The target is bacterial dCTP deaminase.

Target sequence: MSMLTKAEILDLIQANRLTFTPALDEFQLQAHAIDLRLGSTFLIARRWTFNQQGRIALRSDEVENGIAHFDTIELEAGQVFDLLPGESVLVSTLEVIGMPDDLVGQMFPRSSVNRRGLAVELSGIIDAGYEGNLIIPVRNNDISSVVRLYPGERFCQITLTRLAAPADVRRSRYHRRDIATGVQPEQNADEVQLVRAGKLAELKQRYGVATRKDTP

Starting minibinder sequence: MTIELSPEDEILLRYFARYFGLDPDDPDNWRVLEVRYVRNPDTGVSYRVLRFEYDGKTYRITRAER

Predicted complex (target, then binder):
């Protein structure tokens, strides 16, 4: 199992085993990484709404029951997104990535983005067999300045690692969905209920890896 | 202005203008092009779509509704 170099990445792209739509350009390929470009779709967490008495704040947990609670900004060519001081946004990659079942990816921030006071909030795993844009949390850590984001700029990078064997590809909740519908809460209601009730011992008894309850 | 905004939609427009780099206190220079509702058939969630024009450019805001 090894991290892919540029030559190996190009071989997989030419074999249509690893896909990017639109196709990568020369500036995106590094010795052992791919720089991804910023897309045009930005999701802002909805923190307030209206009722009969005016604007009210929303609790963060009110969004977990399957209701999409993001406001979406979709930019046209030549438009920009101004990330306000101390705020976070979910951004999309420009590229739709198609991952084969024998690669796993990791996402990292670029150093030039970090120097602008931005934080790419999480290093993420790109599942084997994933197909879609990457949705990435970004925060402006500058307390006083707006950071302007330009669709098309390179803003994060990924590495690709070959798995020892092809993974059992299960569809992720973001597989082949548009960006707005692909941001959804956890779907295993039983797990969520047990965790919130403080019943971890029961959860592990019922779903423990070591106690596998195989059904034929 | 081609379409009058509700007070709530005006508040939303001014709120979101900041993310486009536009002046939230200058709504008279915005021309509202469309306010419509769209339902996503896969999720059943309805969305309010606001489109407006400023300085010859078109902008879009989409908010999920119940």
């Amino acid at each position: 199992m090894s991290m892919l170099t540029k030559a190996e990445i190009l071989d997989l792209i030419q074999a249509n085993r690893l896909t990017f739509t639109p196709a990568l350009d020369e500036f995106q390929l590094q010795a052992h990484a791919i720089d991804l470009r910023l897309g045009s779709t930005f999701l802002i967490a909805r923190r307030w709404t209206f009722n009969q008495q005016g604007r009210i704040a929303l609790r963060s947990d009110e969004v977990e029951n399957g209701i999409a609670h993001f406001d979406t900004i979709e930019l046209e060519a030549g438009q920009v997104f101004d990330l306000l001081p101390g705020e976070s946004v979910l951004v999309s990659t420009l590229e739709v990535i198609g991952m084969p079942d024998d690669l796993v990816g990791q996402m990292f921030p670029r150093s030039s983005v970090n120097r602008r006071g931005l934080a790419v909030e999480l290093s993420g795993i790109i599942d084997a067999g994933y197909e879609g844009n990457l949705i990435i949390p970004v925060r402006n850590n500058d307390i006083s300045s707006v950071v302007r984001l330009y669709p098309g700029e390179r803003f994060c990078q990924i590495t690709l690692t070959r798995l020892a064997a092809p993974a059992d590809v299960r569809r992720s909740r973001y597989h082949r969905r548009d960006i707005a519908t692909g941001v959804q809460p956890e779907q295993n209601a039983d797990e969520v209920q047990l965790v919130r009730a403080g019943k971890l011992a029961e959860l592990k008894q019922r779903y423990g890896v070591a106690t596998r309850k195989d059904t034929p | 202005m081609t379409i009058e905004l509700s007070p709530e939609d005006e508040i939303l427009l001014r709120y979101f203008a900041r993310y486009f780099g536009l002046d939230p206190d200058d709504p008279d220079n915005w021309r509202v092009l469309e306010v419509r509702y769209v339902r996503n058939p896969d999720t059943g969630v309805s969305y309010r779509v606001l489109r407006f024009e400023y300085d010859g450019k078109t902008y879009r805001i989409t908010r999920a509704e119940r």

All structures and outcomes here come from computed predictions of the interface, not from measurements.

## Mutant 1: Y19R

In the binder's first helix, Y19 rests against target I44, I73, F81 and L84 and hydrogen-bonds to E87. Which way does predicted affinity move with Y19R?

Result: Nowhere much, so the starting design remains the current lead. Arginine keeps target F81, L84 and a backbone hydrogen bond with D82. It also forms a salt bridge with E87, which may offset the lost packing against I44 and I73.

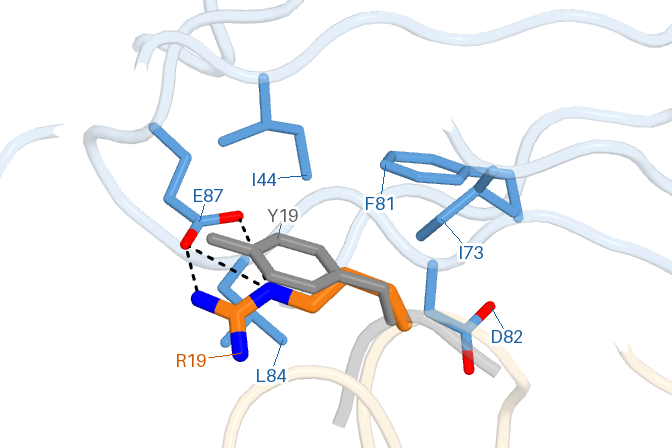
Y19R, with the old side chain in gray, the new one in orange, and target I44, I73, F81, D82, L84 and E87 in blue. In every panel, a dashed line is a polar contact in that particular model; a bond that most other predictions lack is treated as absent in the text.

## Mutant 2: I61V

I61, in the binder's third strand, only grazes target T72. Would the I61V variant bind better or worse than the current lead?

Result: Better, by prediction, and it becomes the current lead. Valine brushes target T72 and I73, while binder F16 loses contact with I44 and I73. These contacts do not explain the gain.

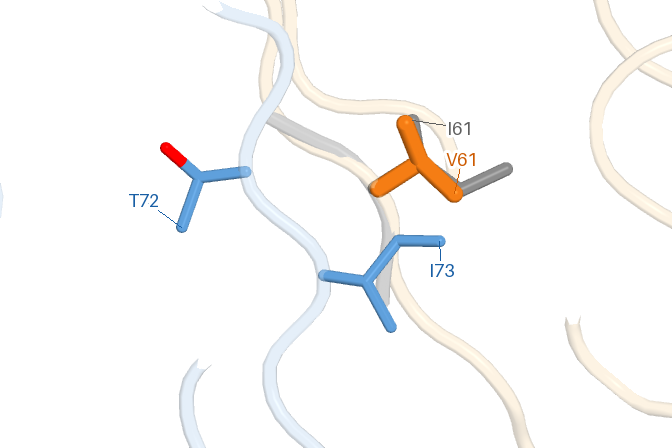
I61V beside target T72 and I73.

## Mutant 3: T43I/R63N

Binder loop residue T43 has no consistent partner, while R63 in the third strand lies against target R46 and forms a salt bridge with D71. Is T43I/R63N harmful or helpful to the complex?

Result: Harmful in the model, and the pair is dropped. The isoleucine just reaches target I67 and Q184, and the asparagine hydrogen-bonds to D71. Losing the salt bridge is a plausible cost, but neither mutation is tested alone.

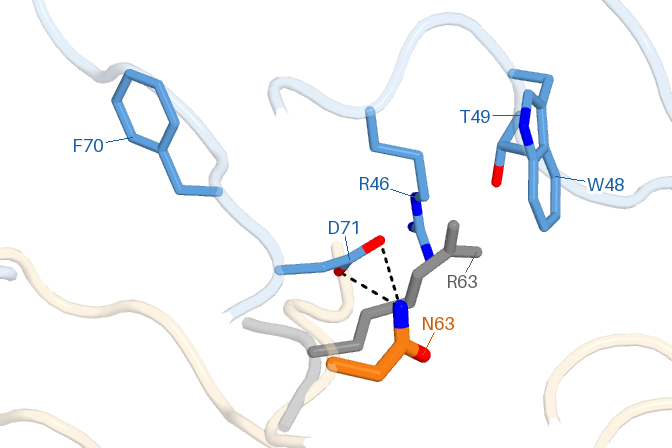
R63N with target R46, W48, T49, F70 and D71.

## Mutant 4: A64P

A64, in the binder's third strand, makes a backbone hydrogen bond to target R46. Can A64P be regarded as beneficial for engaging the target?

Result: Yes, it is predicted to be beneficial, and it joins I61V in the current lead. Proline keeps the hydrogen bond and nestles against target R46 and F70. Its ring probably adds useful packing and may also stiffen the end of the strand.

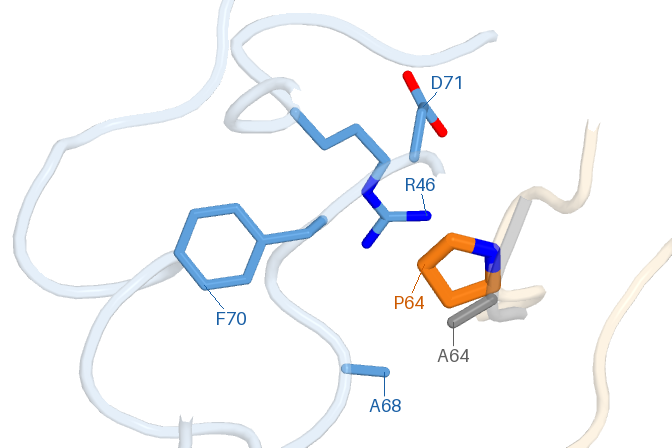
A64P among target R46, A68, F70 and D71.

## Mutant 5: Y15R

Y15 in the binder's helix leans on target W48. Does binding survive Y15R intact?

Result: No, predicted binding weakens, so tyrosine stays. Arginine only skims target R47 and E87. Binder E8 and I11 also lose target F50, and I11 loses W48. A flexible, charged side chain seems a poor substitute for a ring on this aromatic patch.

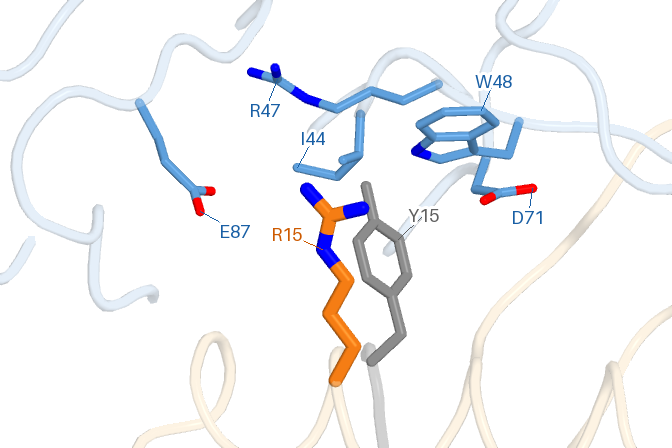
Y15R near target I44, R47, W48, D71 and E87.

## Mutant 6: R18L

The binder's R18, also in the helix, lies against target L84. Which way does affinity move with R18L?

Result: Downward, in the prediction, and the current lead stands. Leucine still meets target L84, but binder I11 loses its packing with target W48, and binder R63 loses a hydrogen bond to the W48 backbone. The cost may come from these shifts elsewhere in the interface.

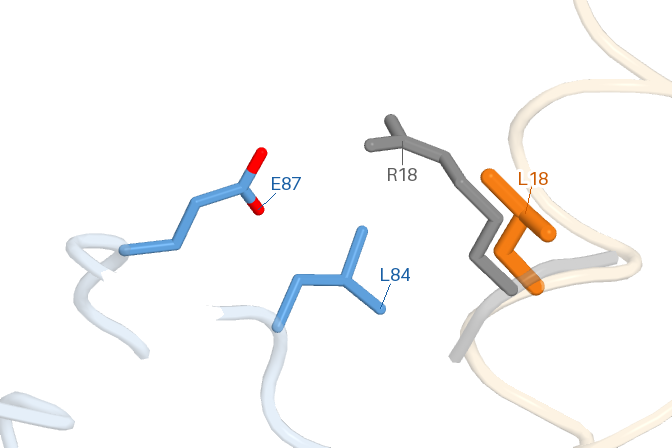
R18L beside target L84 and E87.

## Mutant 7: R18W

The same binder arginine, the neighbor of target L84, now becomes tryptophan. Would the R18W variant bind better or worse than the current lead?

Result: Far worse, as computed, so R18 is retained. Tryptophan also contacts target L84, and binder I11 again parts from target W48. The contacts do not account for so large a drop, though both substitutions suggest that arginine offers something a hydrophobic side chain cannot.

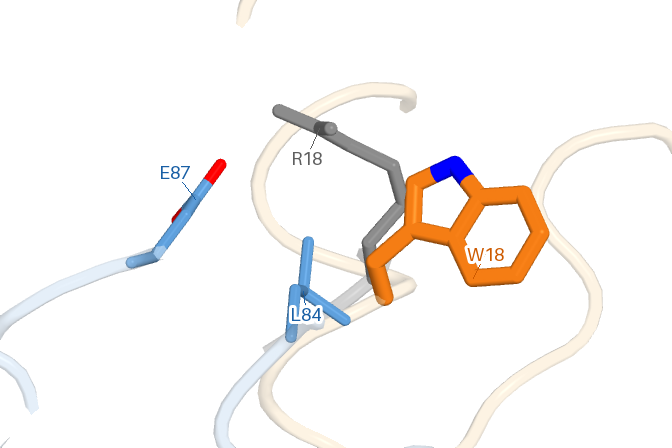
R18W beside target L84 and E87.

## Mutant 8: R60K/T62K

On the binder's third strand, R60 forms a salt bridge with target E74, and T62 pairs backbone to backbone with target T72. Is R60K/T62K harmful or helpful to the complex?

Result: Neither; the prediction is roughly neutral, and the pair is not kept. Both lysines form salt bridges with target E74, and K62 adds packing against T72 while preserving the backbone pairing. A second positive charge on the same glutamate may add little.

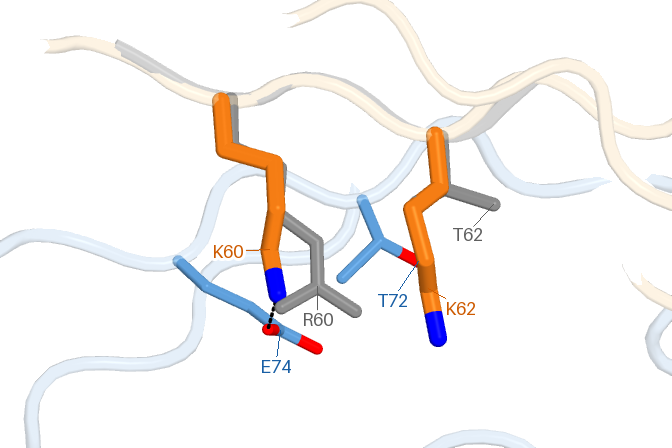
R60K and T62K facing target T72 and E74.

## Mutant 9: F20L/T62K

F20 in the binder's helix touches target I73 and L75, while binder T62 pairs with the backbone of target T72. Can F20L/T62K be regarded as beneficial for engaging the target?

Result: Yes, modelled binding improves, and both mutations enter the current lead. Leucine keeps target I73 but gives up L75, and lysine again engages T72 and E74. Elsewhere, binder Y15 hydrogen-bonds to target D71, binder F16 regains I73, and binder R60 pairs with the E74 backbone. The smaller leucine may let the helix and strand settle better, but F20L is never tested alone, so the credit belongs to the pair.

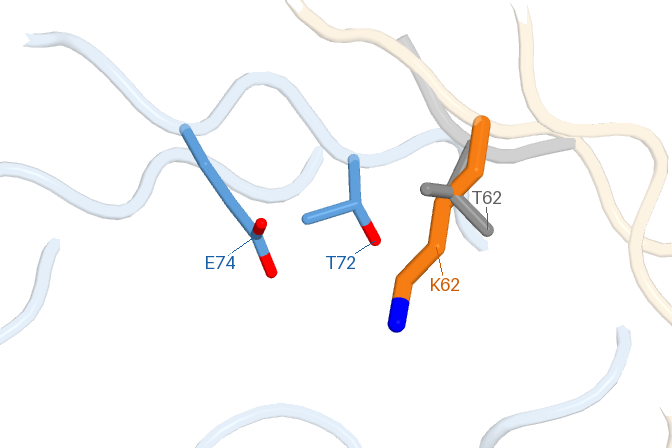
T62K with target T72 and E74.

## Mutant 10: K57Q/R60K

In the binder's third strand, K57 lightly touches target G78 and Q79, and R60 holds target E74 through a salt bridge and a backbone hydrogen bond. Does binding survive K57Q/R60K intact?

Result: Yes, it is predicted to stay about the same, and the current lead is unchanged. Glutamine hydrogen-bonds to target Q79, while lysine keeps the salt bridge without the backbone bond. The gain and loss may cancel, or both may be minor.

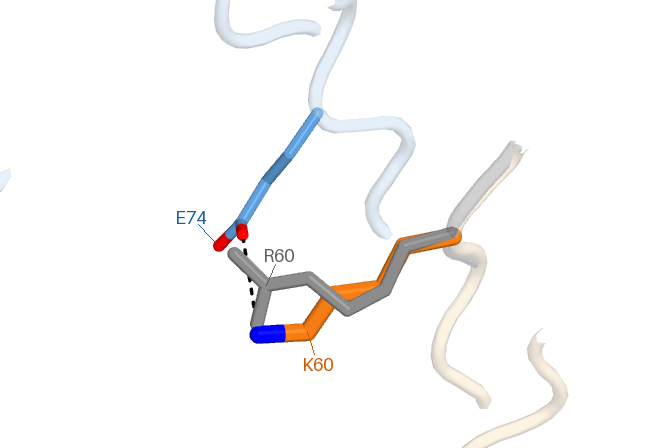
R60K opposite target E74.

## Mutant 11: F16M

F16 extends from the binder's helix onto target D71 and I73. Which way does affinity move with F16M?

Result: Predicted affinity moves downward, so phenylalanine stays. Methionine keeps both partners and adds target I44. However, binder L12 loses target F50, and the hydrogen bonds from binder Y15 to target D71 and from binder R63 to target W48 disappear. The phenyl ring's shape may help hold its neighbors in position.

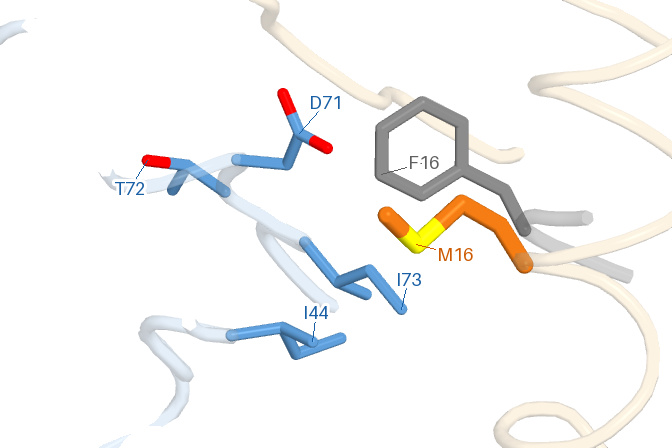
F16M among target I44, D71, T72 and I73.

## Mutant 12: R66V

The binder's C-terminal R66 sits near target R46, another positive charge. Would the R66V variant bind better or worse than the current lead?

Result: Neither; it is expected to bind about the same and is not adopted. Valine removes the like-charge pairing and makes only glancing contact with target R46. Repulsion at a chain end probably costs little.

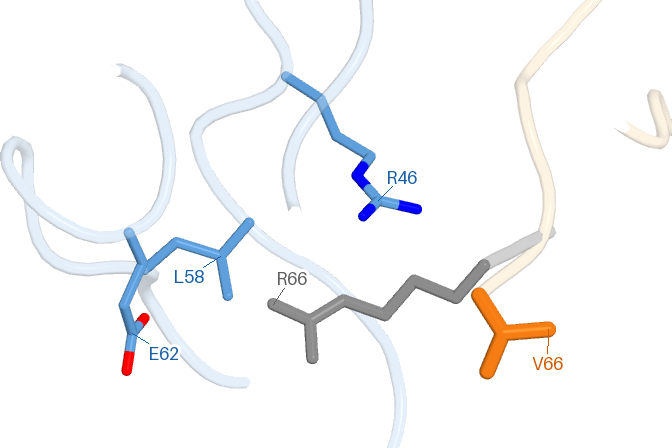
R66V near target R46, L58 and E62.

## Mutant 13: I11S/F16Y

In the binder's helix, I11 covers target W48 and F50, and F16 meets target D71 and I73. Is I11S/F16Y harmful or helpful to the complex?

Result: Very harmful, by prediction, and neither mutation is kept. Serine retains target F50 but loses W48, while tyrosine keeps the old ring's partners. Binder Y15 and R63 lose their hydrogen bonds to target D71 and W48, respectively. Less hydrophobic cover or an awkward hydroxyl on the ring could be responsible, and this mutant cannot separate the two.

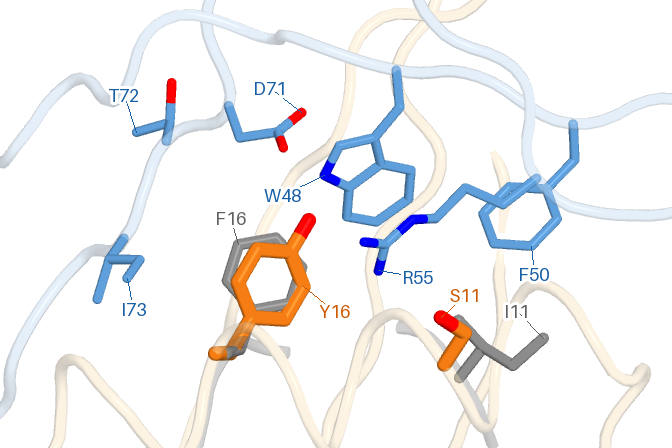
I11S and F16Y with target W48, F50, R55, D71, T72 and I73.

## Mutant 14: L12F/F16M

L12 in the binder's helix sits against target W48 and F50, a turn away from where F16 meets target D71 and I73. Can L12F/F16M be regarded as beneficial for engaging the target?

Result: No, it is computed to be detrimental, and the current lead holds. The new phenylalanine leaves the aromatic pair for target D71, methionine adds target I44, and binder I11 loses W48. F16M is already unfavorable alone, so the share due to L12F is unclear here.

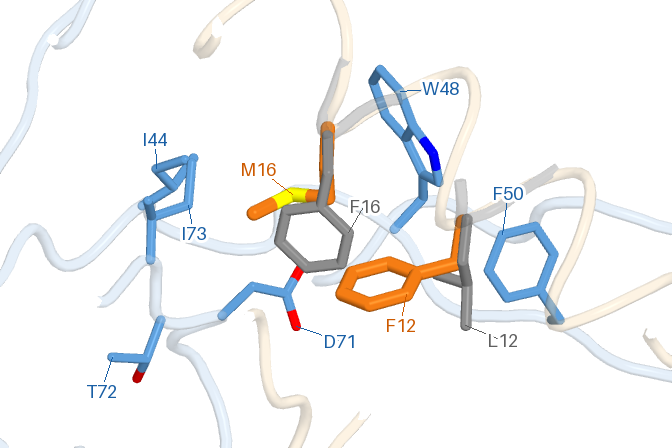
L12F and F16M with target I44, W48, F50, D71, T72 and I73.

## Mutant 15: W30M

W30, in the binder's first strand, makes no lasting contact with the target. Does binding survive W30M intact?

Result: Yes, it is intact in the model, but with no gain the mutation is left behind. Methionine does not engage the target either, which likely explains the indifference.

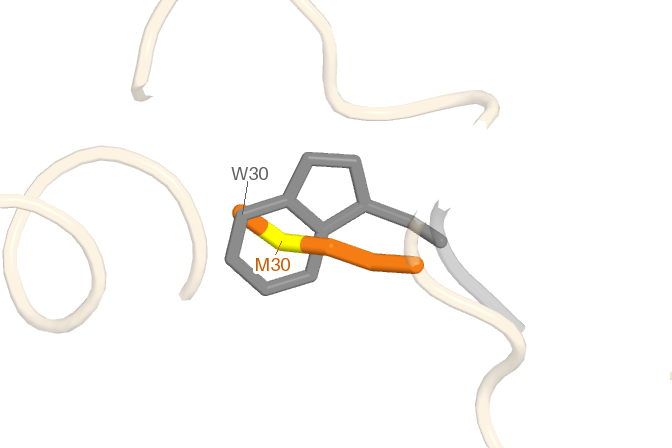
W30M, with no target residue close enough to draw.

## Mutant 16: R60K

Binder R60, with its salt bridge and backbone hydrogen bond to target E74, now changes on its own. Which way does affinity move with R60K?

Result: Nowhere; predicted affinity stays put, as does the current lead. Lysine preserves both interactions, suggesting that either positive side chain will serve.

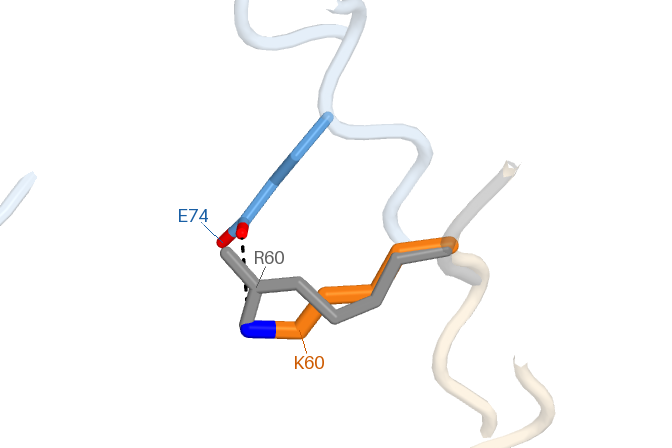
R60K next to target E74.

## Mutant 17: L12M

Binder L12 presents a branched side chain to target W48 and F50. Would the L12M variant bind better or worse than the current lead?

Result: Worse, according to the prediction, so leucine stays. Methionine finds no stable target contact, binder E8 loses target F50, and binder I11 loses both rings. Leucine's compact shape appears to help seat this stretch of helix.

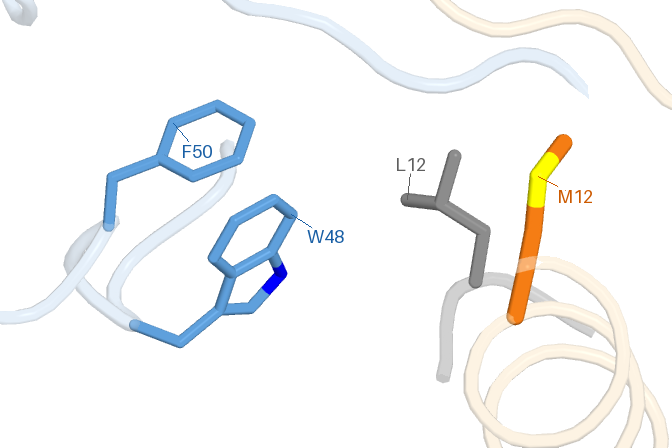
L12M with target W48 and F50.

## Mutant 18: L12F

The same binder leucine, lying against target W48 and F50, becomes phenylalanine with no accompanying mutation. Is L12F harmful or helpful to the complex?

Result: Strongly harmful in the model, and it is discarded. Phenylalanine touches both rings, but binder R63 loses its packing and hydrogen bond with target W48, and binder Y15 loses its bond to target D71. The extra bulk may displace these neighbors. Together with L12M, this suggests that hydrophobicity is not enough without a matching shape.

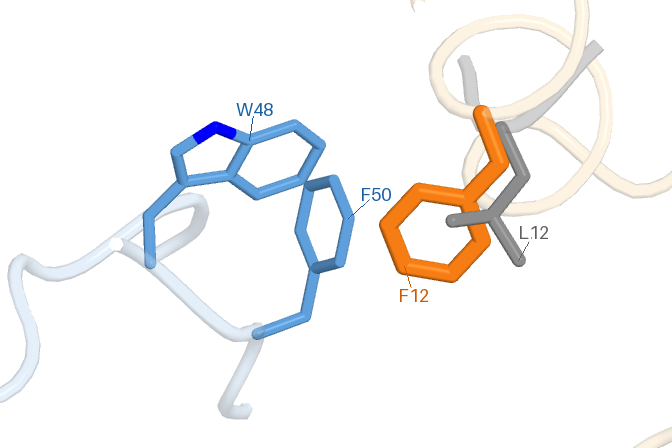
L12F with target W48 and F50.

## What this target wants from a binder

The best design overall is mutant 9, which carries F20L/I61V/T62K/A64P and is predicted to bind far better than the starting design.

Final sequence: MTIELSPEDEILLRYFARYLGLDPDDPDNWRVLEVRYVRNPDTGVSYRVLRFEYDGKTYRVKRPER

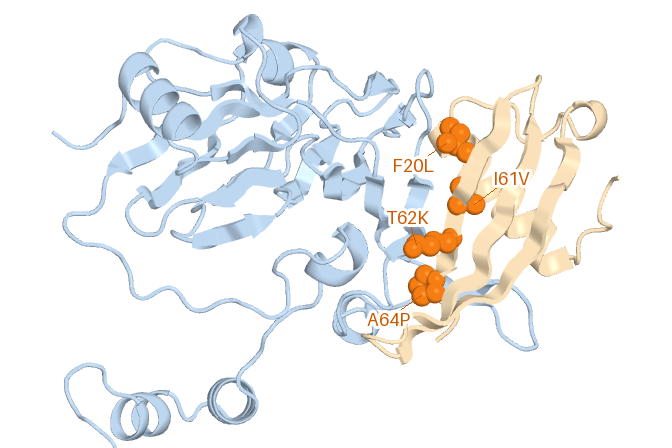
The whole final complex, with the target in pale blue, the binder in pale orange, and the side chains that differ from the start as orange spheres.

The predictions favor a helix fitted closely to the target's hydrophobic surface. Binder I11 and L12 supply branched aliphatic side chains for target W48 and F50, with binder Y15 adding a ring against W48. Binder F16 and L20 meet target I73. Position 18 favors arginine over leucine or tryptophan, while position 19 accepts tyrosine or arginine, both of which engage target E87.

Along the binder's third strand, the favored design pairs its backbone with target T72 and E74 and offers positive charges to the nearby acids: arginine or lysine at 60 for target E74, and arginine at 63 for target D71. Valine at 61 and proline at 64 each improve predicted binding, while lysine at 62 is favored in combination with leucine at 20.

The predictions argue against methionine or phenylalanine at binder position 12, arginine at 15 and methionine at 16, as well as the pairs I11S/F16Y and T43I/R63N. Every unfavorable mutant loses some contact with target W48, so the packing around that residue looks like the first thing to preserve.